Engineer: The target is a four helix bundle protein from Robertkochia, possibly just one domain of it: MNHLEIKSFEFSLNIVKFCKGLATEQKEYIISKQLLKSGTAIGANYREAAYAESRADFIHKMCISQKECNETIYWLDILQRSNDYDEEFQKQLKEEATVLMKLISKTILTAKRNRKAQKI

The starting binder is a nanobody, numbered sequentially along its chain: QVQLQESGGGLVQAGGSLRLSCAASGRTDSLGVMAWFRQTPGKEREFVAAIRLRSGSTLYADSVKGRLTISRGNAKNTVSLQMNVLKPDDTAVYYCAAKDEGYIGWFPYWGQGTQVTVSS

Here is the predicted structure of the unmutated complex.
């Protein structure tokens, strides 16, 4: 199991826990639903990329995971300015999403650089 | 430098069963994932199932869930695909694919394929 796989799955679990609490304790149903969707999609799209048939397919699916990660950071930024529910958990999630963004972006760059290695 | 050899393809009546096998040879000490893909003429190759060789963890395409089962074979670096309740739509060339443990990219190793034909 690789570093990105572990971190994206653990982040998904933390997102599920946080969004459940946001919905049940704060009655916030709109942003919690959006955050849940985008936050868990990071790992889901990474998993699809891990079974890509080609380099182009891999890059495409990783870019989808990157998009979901960026959306997740957006929702977390909104919450930081609009809701004080579990501020420490919000900070933790933002840090985790930022790490995931860096790992995903590096993975995409590496796949693009190794283009010639796959033509052999 | 991994060679993959599929076997077990053939003609079968709708509703019937078939078991495909794939054996890896060559430099196999680092293999970590083996998978099945399929392709019908005029269509793109589609993912069917994958298994992590060390853990046994599996992943299936939604279209085959519950009917097709990937498992590790008796010999090292061998996998099988049990195909039950076969439909004419399952007619395709089935390809074995493999990649090294920890490799997060696409599948670099491919077999030659084995034909599965499901008659009405």
């Amino acid at each position: 199991m690789n570093h990105l796989e572990i971190k994206s799955f653990e982040f998904s679990l933390n997102i599920v826990k946080f969004c459940k609490g946001l919905a049940t304790e704060q009655k916030e149903y709109i942003i919690s639903k959006q955050l849940l969707k985008s936050g868990t999609a990071i790992g889901a799209n990474y998993r699809e990329a891990a079974y890509a048939e080609s380099r182009a397919d891999f890059i495409h699916k990783m870019c989808i995971s990157q998009k979901e990660c960026n959306e997740t950071i957006y929702w977390l930024d909104i919450l930081q300015r609009s809701n004080d529910y579990d501020e420490e958990f919000q900070k933790q999630l933002k840090e985790e999403a930022t790490v995931l963004m860096k790992l995903i972006s590096k993975t995409i760059l590496t796949a693009k650089r190794n283009r010639k290695a796959q033509k052999i | 430098q991994v060679q993959l050899q599929e076997s077990g393809g053939g003609l079968v009546q709708a509703g019937g069963s078939l078991r495909l096998s794939c054996a890896a040879s060559g430099r196999t000490d680092s293999l970590g994932v083996m998978a099945w893909f399929r392709q019908t003429p005029g269509k793109e190759r589609e993912f069917v199932a994958a298994i992590r060789l060390r853990s046994g963890s599996t992943l299936y395409a939604d279209s085959v869930k519950g009917r097709l089962t990937i498992s590790r074979g008796n010999a090292k670096n061998t996998v099988s695909l049990q195909m039950n309740v076969l439909k004419p739509d399952d007619t395709a060339v089935y390809y074995c694919a493999a990649k090294d443990e920890g490799y997060i990219g696409w599948f670099p190793y491919w077999g030659q394929g084995t034909q599965v034909t499901v008659s009405s």

Analyst: All structures and binding outcomes here are computed, and none is measured in a lab.

Engineer: How would G105V, in the binder's CDR3, change the interaction with the target?

Analyst: It is predicted to weaken it. Valine adds a branched side chain and restricts the backbone, but neither version settles into a reliable position on the target, so contacts can't explain the loss.

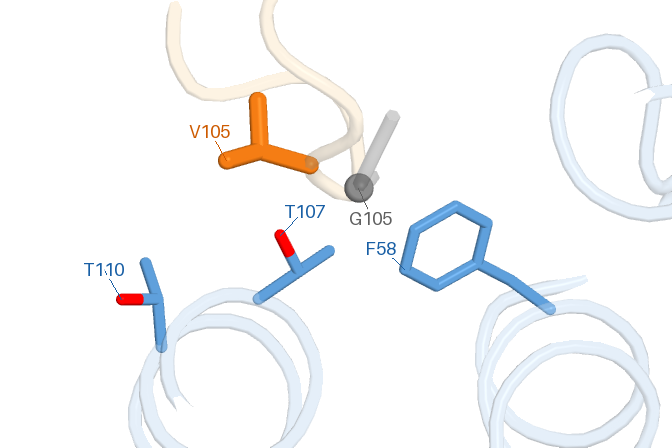
G105V near the target's Phe58, Thr107 and Thr110, with the old binder laid onto the new pose, the old side chain gray, the new one orange and target residues blue. Dashes in these pictures mark polar contacts in a single prediction; the text follows the consensus of the predictions, so the two can differ.

Engineer: Suppose Y103D were present in CDR3. Would this become a poorer binder?

Analyst: No, it is modelled as about as good as before. An aromatic ring gives way to a small acid, and the binder's placement stays uncertain.

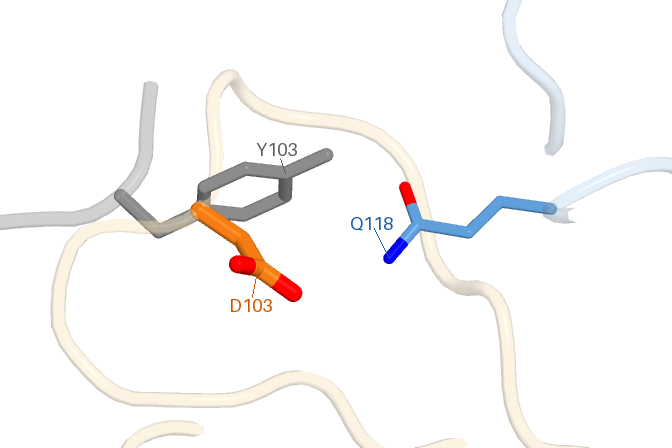
Y103D with the target's Gln118.

Engineer: E101G, also in CDR3: keep or toss, binding-wise?

Analyst: Toss; predicted binding worsens. Glycine removes a negative charge and may loosen the loop, though neither design docks clearly enough to show a cause.

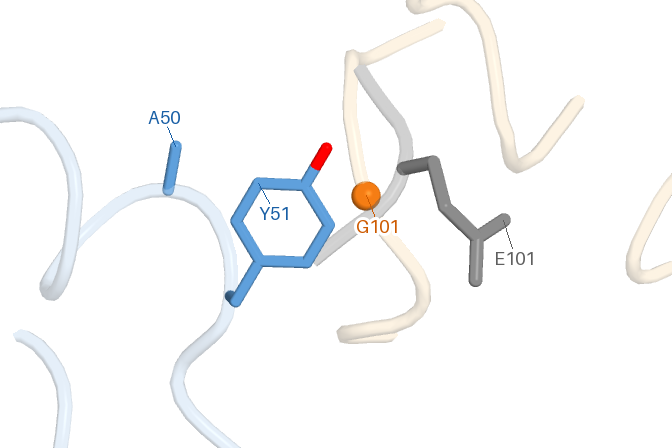
E101G near the target's Ala50 and Tyr51, with the old binder laid onto the new pose.

Engineer: Is the L59I variant, changed in CDR2, better, worse or the same as the best design so far?

Analyst: About the same, by prediction. Leucine gave no dependable placement, whereas isoleucine rests against the target's Arg47 and Tyr51. That brings no clear gain, so leucine stays.

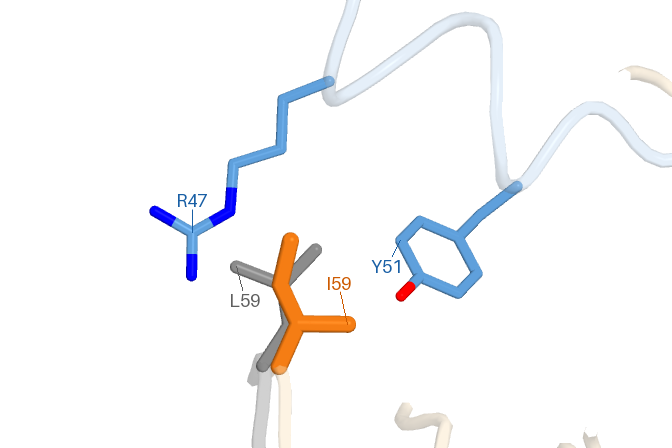
L59I with the target's Arg47 and Tyr51.

Engineer: Is the effect of L59E/I104L on affinity positive, negative or null?

Analyst: Essentially null, as computed. Unlike the starting design, this one has definable contacts. The binder's Glu59 lies against the target's Arg47 and Tyr51, forming a salt bridge with the arginine. In CDR3, Leu104 meets the target's Tyr46, Phe58 and Ile120 and makes a backbone-to-backbone hydrogen bond with its Gln118. These contacts don't explain the flat result, and neither change is kept.

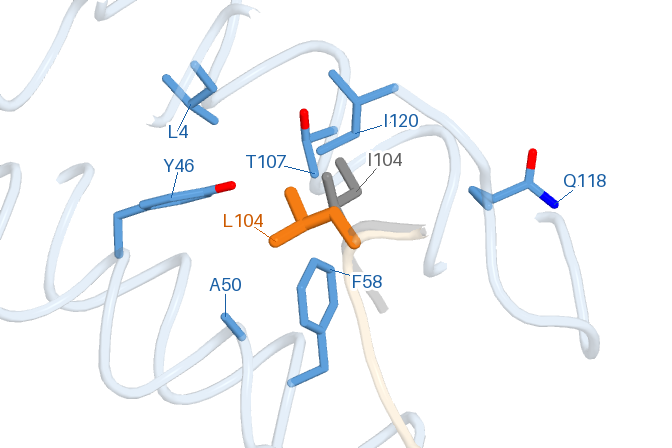
I104L with target residues including Tyr46, Phe58, Gln118 and Ile120.

Engineer: Tell me whether I104A/F107P leaves binding better or worse.

Analyst: Worse, the prediction says. CDR3 loses two large hydrophobic side chains and gains a backbone-constraining proline. Either change could be responsible, and placement is unreliable both before and after.

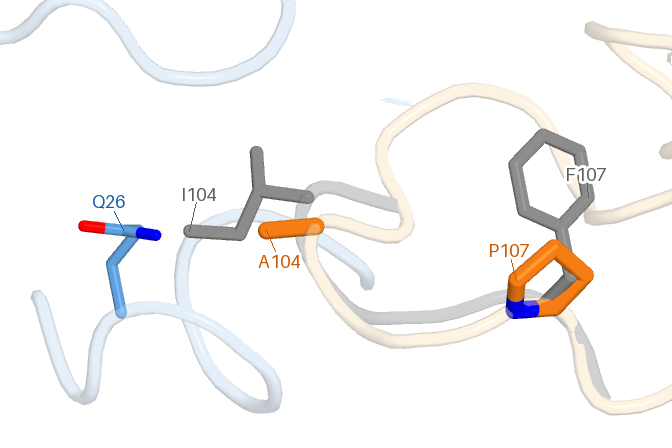
I104A/F107P with the target's Gln26, the old binder laid onto the new pose.

Engineer: What would Y103W do to the interaction?

Analyst: It likely wouldn't change it, going by the prediction. The bigger ring finds no lasting contact with the target. We still hold the starting design.

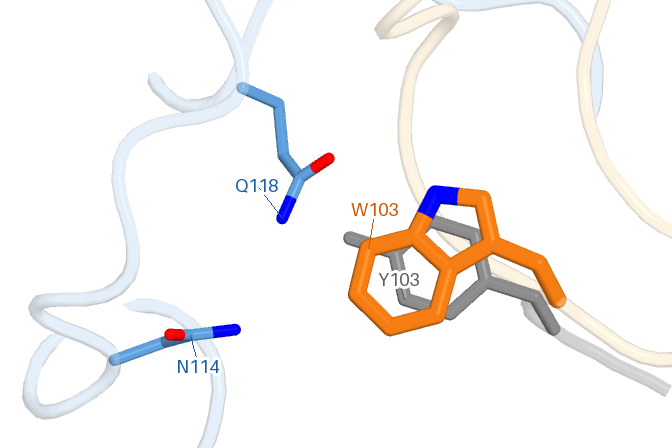
Y103W with the target's Asn114 and Gln118.

Engineer: Suppose we had L59Y. Would the nanobody bind more poorly?

Analyst: No, it is expected to bind better, and this becomes the best design so far. Where leucine left the placement unresolved, tyrosine lies against the target's Arg47 and Tyr51. Isoleucine reached those same residues without a gain, so I infer that a flat ring better suits the arginine and the neighboring aromatic.

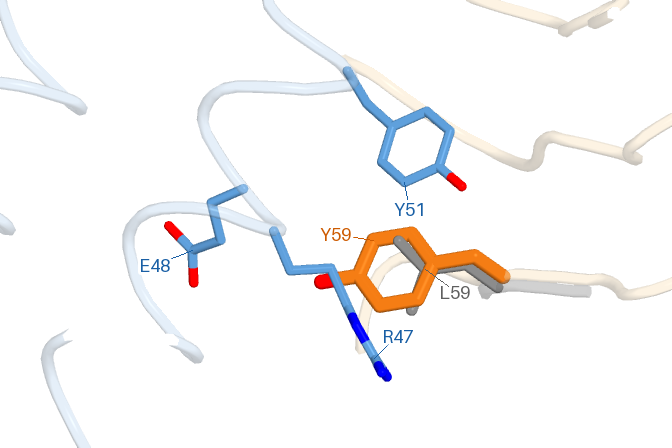
L59Y with the target's Arg47, Glu48 and Tyr51.

Engineer: Y59W: keep or toss?

Analyst: Toss; modelled binding declines. Tyrosine sat against the target's Arg47 and Tyr51, but with tryptophan the binder has no trustworthy placement. Being aromatic seems insufficient, and the double ring may be too large or awkwardly shaped.

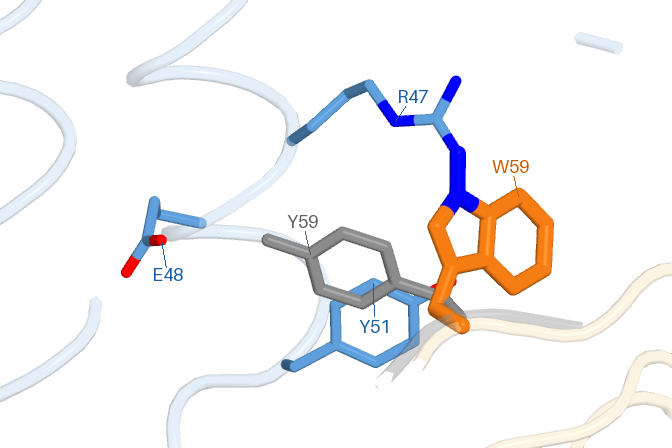
Y59W with the target's Arg47, Glu48 and Tyr51.

Engineer: Is Y103I better, worse or the same as the best design so far?

Analyst: Better in the prediction, so it is carried forward with L59Y. The binder's Tyr103 leaned on the target's Ala117 and Lys119, while the smaller isoleucine holds no consistent contact. The contacts don't account for the gain; an effect on the loop's shape is one possibility.

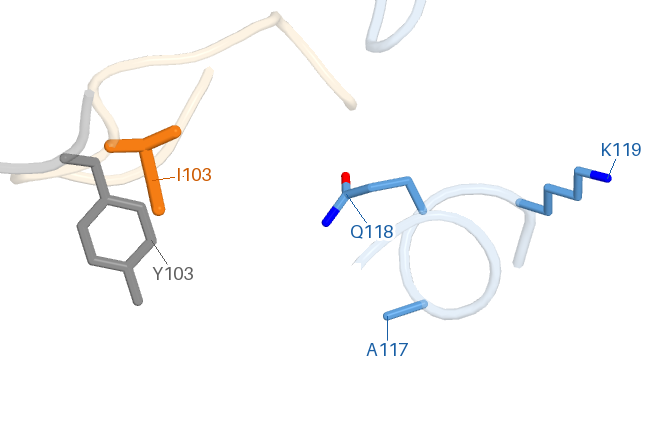
Y103I with the target's Ala117, Gln118 and Lys119.

Engineer: Is the effect of I104Y/G105I on affinity positive, negative or null?

Analyst: Strongly negative, as predicted. The binder's Ile104 rested on the target's Tyr46, and Gly105 just grazed the target's Ala49, Ala50 and Phe58. With both enlarged, no reliable docking remains. Crowding is plausible, but this pair alone can't tell us which change matters.

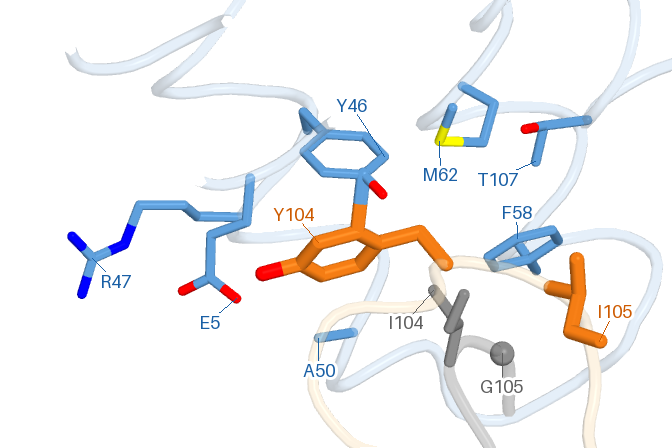
I104Y/G105I with target residues including Tyr46, Ala50 and Phe58.

Engineer: Does Y59F/F107H leave binding better or worse?

Analyst: Far worse, by computation. The binder's Tyr59 contacted the target's Arg47 and Tyr51. Its Phe107 also pressed against Tyr51 and made a backbone-to-backbone hydrogen bond with the target's Ala52. Removing the hydroxyl at 59 while putting a smaller, more polar ring at 107 leaves the placement uncertain, and I can't separate the two effects.

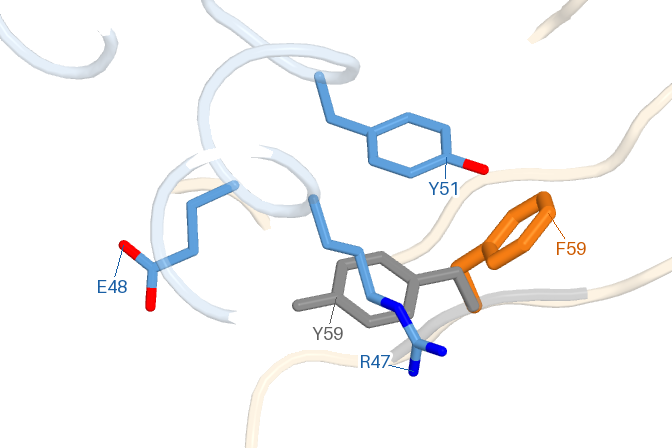
Y59F with the target's Arg47, Glu48 and Tyr51, the variant laid onto the earlier design's pose.

Engineer: How would Y59I affect the interaction?

Analyst: It is expected to weaken it. Isoleucine keeps tyrosine's contact with the target's Tyr51 but loses the one with Arg47. This suggests that tyrosine's longer, flat side chain is better at covering both.

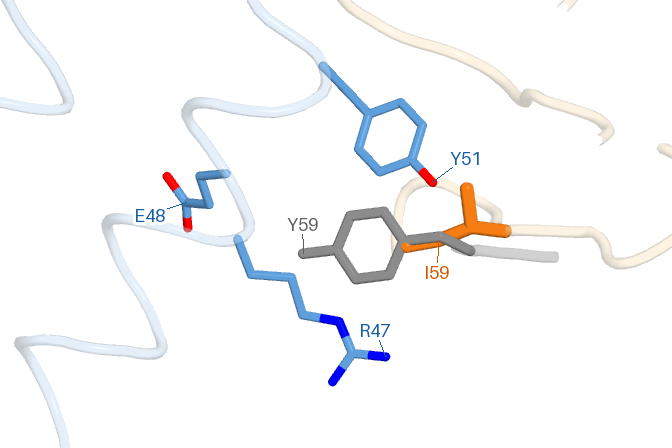
Y59I with the target's Arg47, Glu48 and Tyr51.

Engineer: Suppose G105F were present. Would this be a poorer binder?

Analyst: Yes, a far poorer one in the prediction. Glycine only brushed the target's Ala49, Ala50 and Phe58, which could look like space to fill. Yet phenylalanine leaves no convincing bound arrangement, perhaps because the loop passes too close to admit a ring.

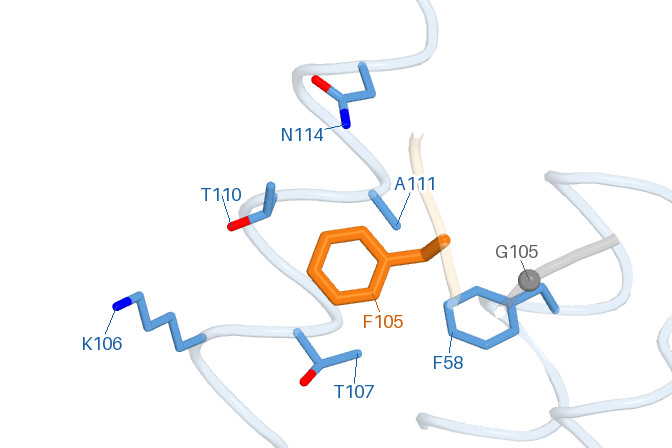
G105F with target residues including Phe58, Thr107, Thr110 and Ala111.

Engineer: G105T: keep or toss?

Analyst: Toss; predicted binding falls sharply. Even this small, polar residue replaces glycine's light touch on the target's Ala49, Ala50 and Phe58 with an unresolved placement. Together with valine and phenylalanine, it suggests that the position lacks room or needs a backbone bend that favors glycine.

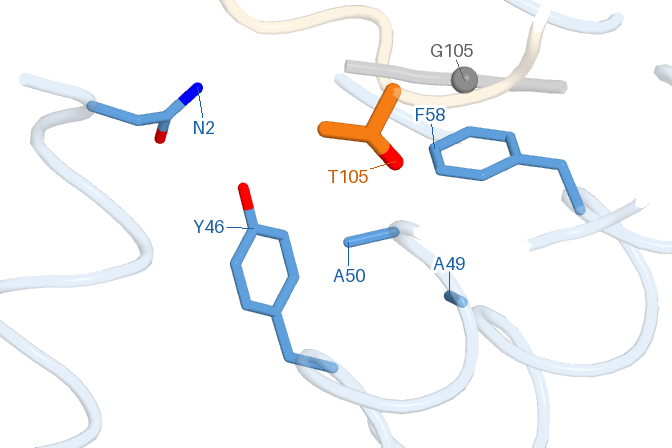
G105T with target residues including Ala49, Ala50 and Phe58.

Engineer: Is F107G better, worse or the same as the best design so far?

Analyst: Much worse, as modelled. Phenylalanine offered a ring to the target's Tyr51 and a backbone hydrogen bond to its Ala52, and with glycine the docking becomes unreliable. Glycine could still make that bond in principle, so the ring probably helps hold the backbone in place.

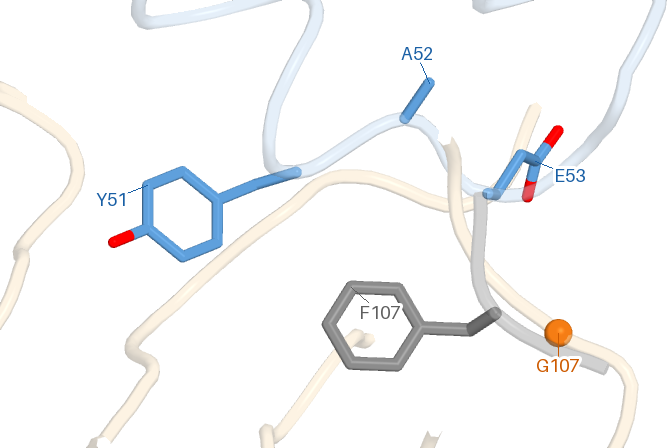
F107G with the target's Tyr51, Ala52 and Glu53, the variant laid onto the earlier design's pose.

Engineer: Is the effect of I104Y alone positive, negative or null?

Analyst: Positive for predicted affinity, so it joins L59Y and Y103I. Isoleucine contacted only the target's Tyr46. Tyrosine keeps that contact, adds the target's Ala50 and Ile120, and hydrogen-bonds to the backbone of Tyr46. These additions seem to outweigh a lost salt bridge between the binder's Arg52 and the target's Glu5. The result also points to G105I as the damaging change in the earlier pair.

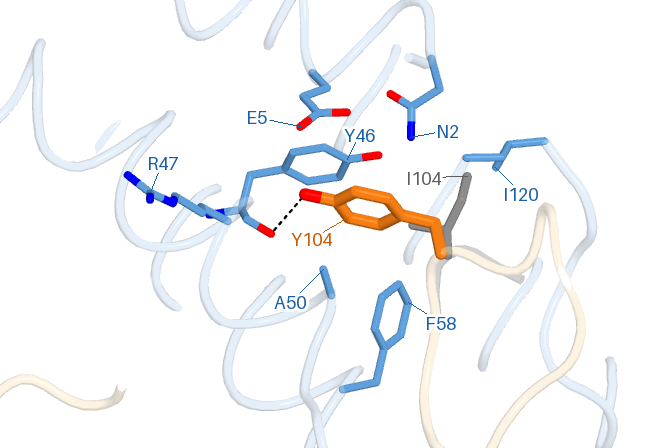
I104Y with target residues including Glu5, Tyr46, Ala50 and Ile120.

Engineer: Tell me whether R52Y/I103F leaves binding better or worse.

Analyst: Better, the prediction says, and both changes are kept. In CDR2, Arg52 no longer had a stable partner, whereas tyrosine hydrogen-bonds to the target's Tyr51. The binder's Ile103 had come to rest against the target's Ala117 and Lys119, but phenylalanine makes no persistent contact. The binder's Trp106 also loses touch with the target's Lys116 and Ala117. The new hydrogen bond is a plausible contributor, but neither change is seen alone, so neither can take the credit.

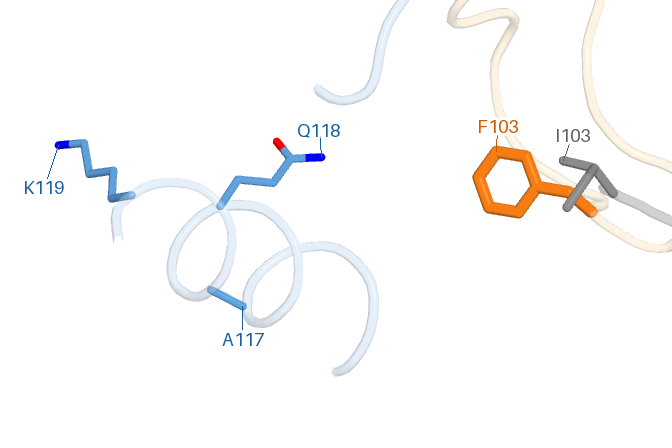
I103F with the target's Ala117, Gln118 and Lys119.

Engineer: Which design is best overall?

Analyst: That last one, R52Y/L59Y/Y103F/I104Y relative to the start. It is predicted to bind far better than the starting design, with moderate confidence in the interface: QVQLQESGGGLVQAGGSLRLSCAASGRTDSLGVMAWFRQTPGKEREFVAAIYLRSGSTYYADSVKGRLTISRGNAKNTVSLQMNVLKPDDTAVYYCAAKDEGFYGWFPYWGQGTQVTVSS

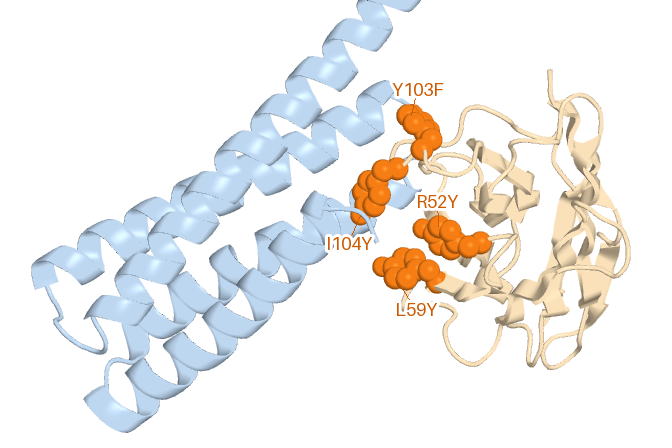
The whole final complex, with the target pale blue, the binder pale orange and side chains that differ from the start as orange spheres.

Engineer: So what does this target want from a binder?

Analyst: The predictions favor aromatic side chains gathered around the target's Tyr46 to Phe58 stretch, with Tyr51 as the hub. The binder's Phe47, Ala50, Tyr59 and Phe107 all lie against that ring, and its Tyr52 hydrogen-bonds to it. At binder position 59 they favor tyrosine, which also covers the target's Arg47. At 104 they favor tyrosine again, contacting the target's Glu5, Tyr46 and Ala50 and bonding to the Tyr46 backbone. At 107 they favor keeping phenylalanine, whose backbone pairs with the target's Ala52.

Other contacts are never varied, so their preferences are less certain. The binder's Trp106 spreads over the target's Ala52, Ser54, Arg55 and Phe58, and its Lys99 hydrogen-bonds to the backbone of the target's Ala50. Framework residues Phe37 and Trp110 lie against the target's Glu53. Binder position 103 accepts varied side chains and ends without a firm contact.

The predictions argue against replacing the binder's Gly105, stripping Glu101 or Phe107 down to glycine, or trading Tyr59 for tryptophan or isoleucine. Overall, they favor well-fitted rings and hydrogen bonds, with glycine left where CDR3 skims the target.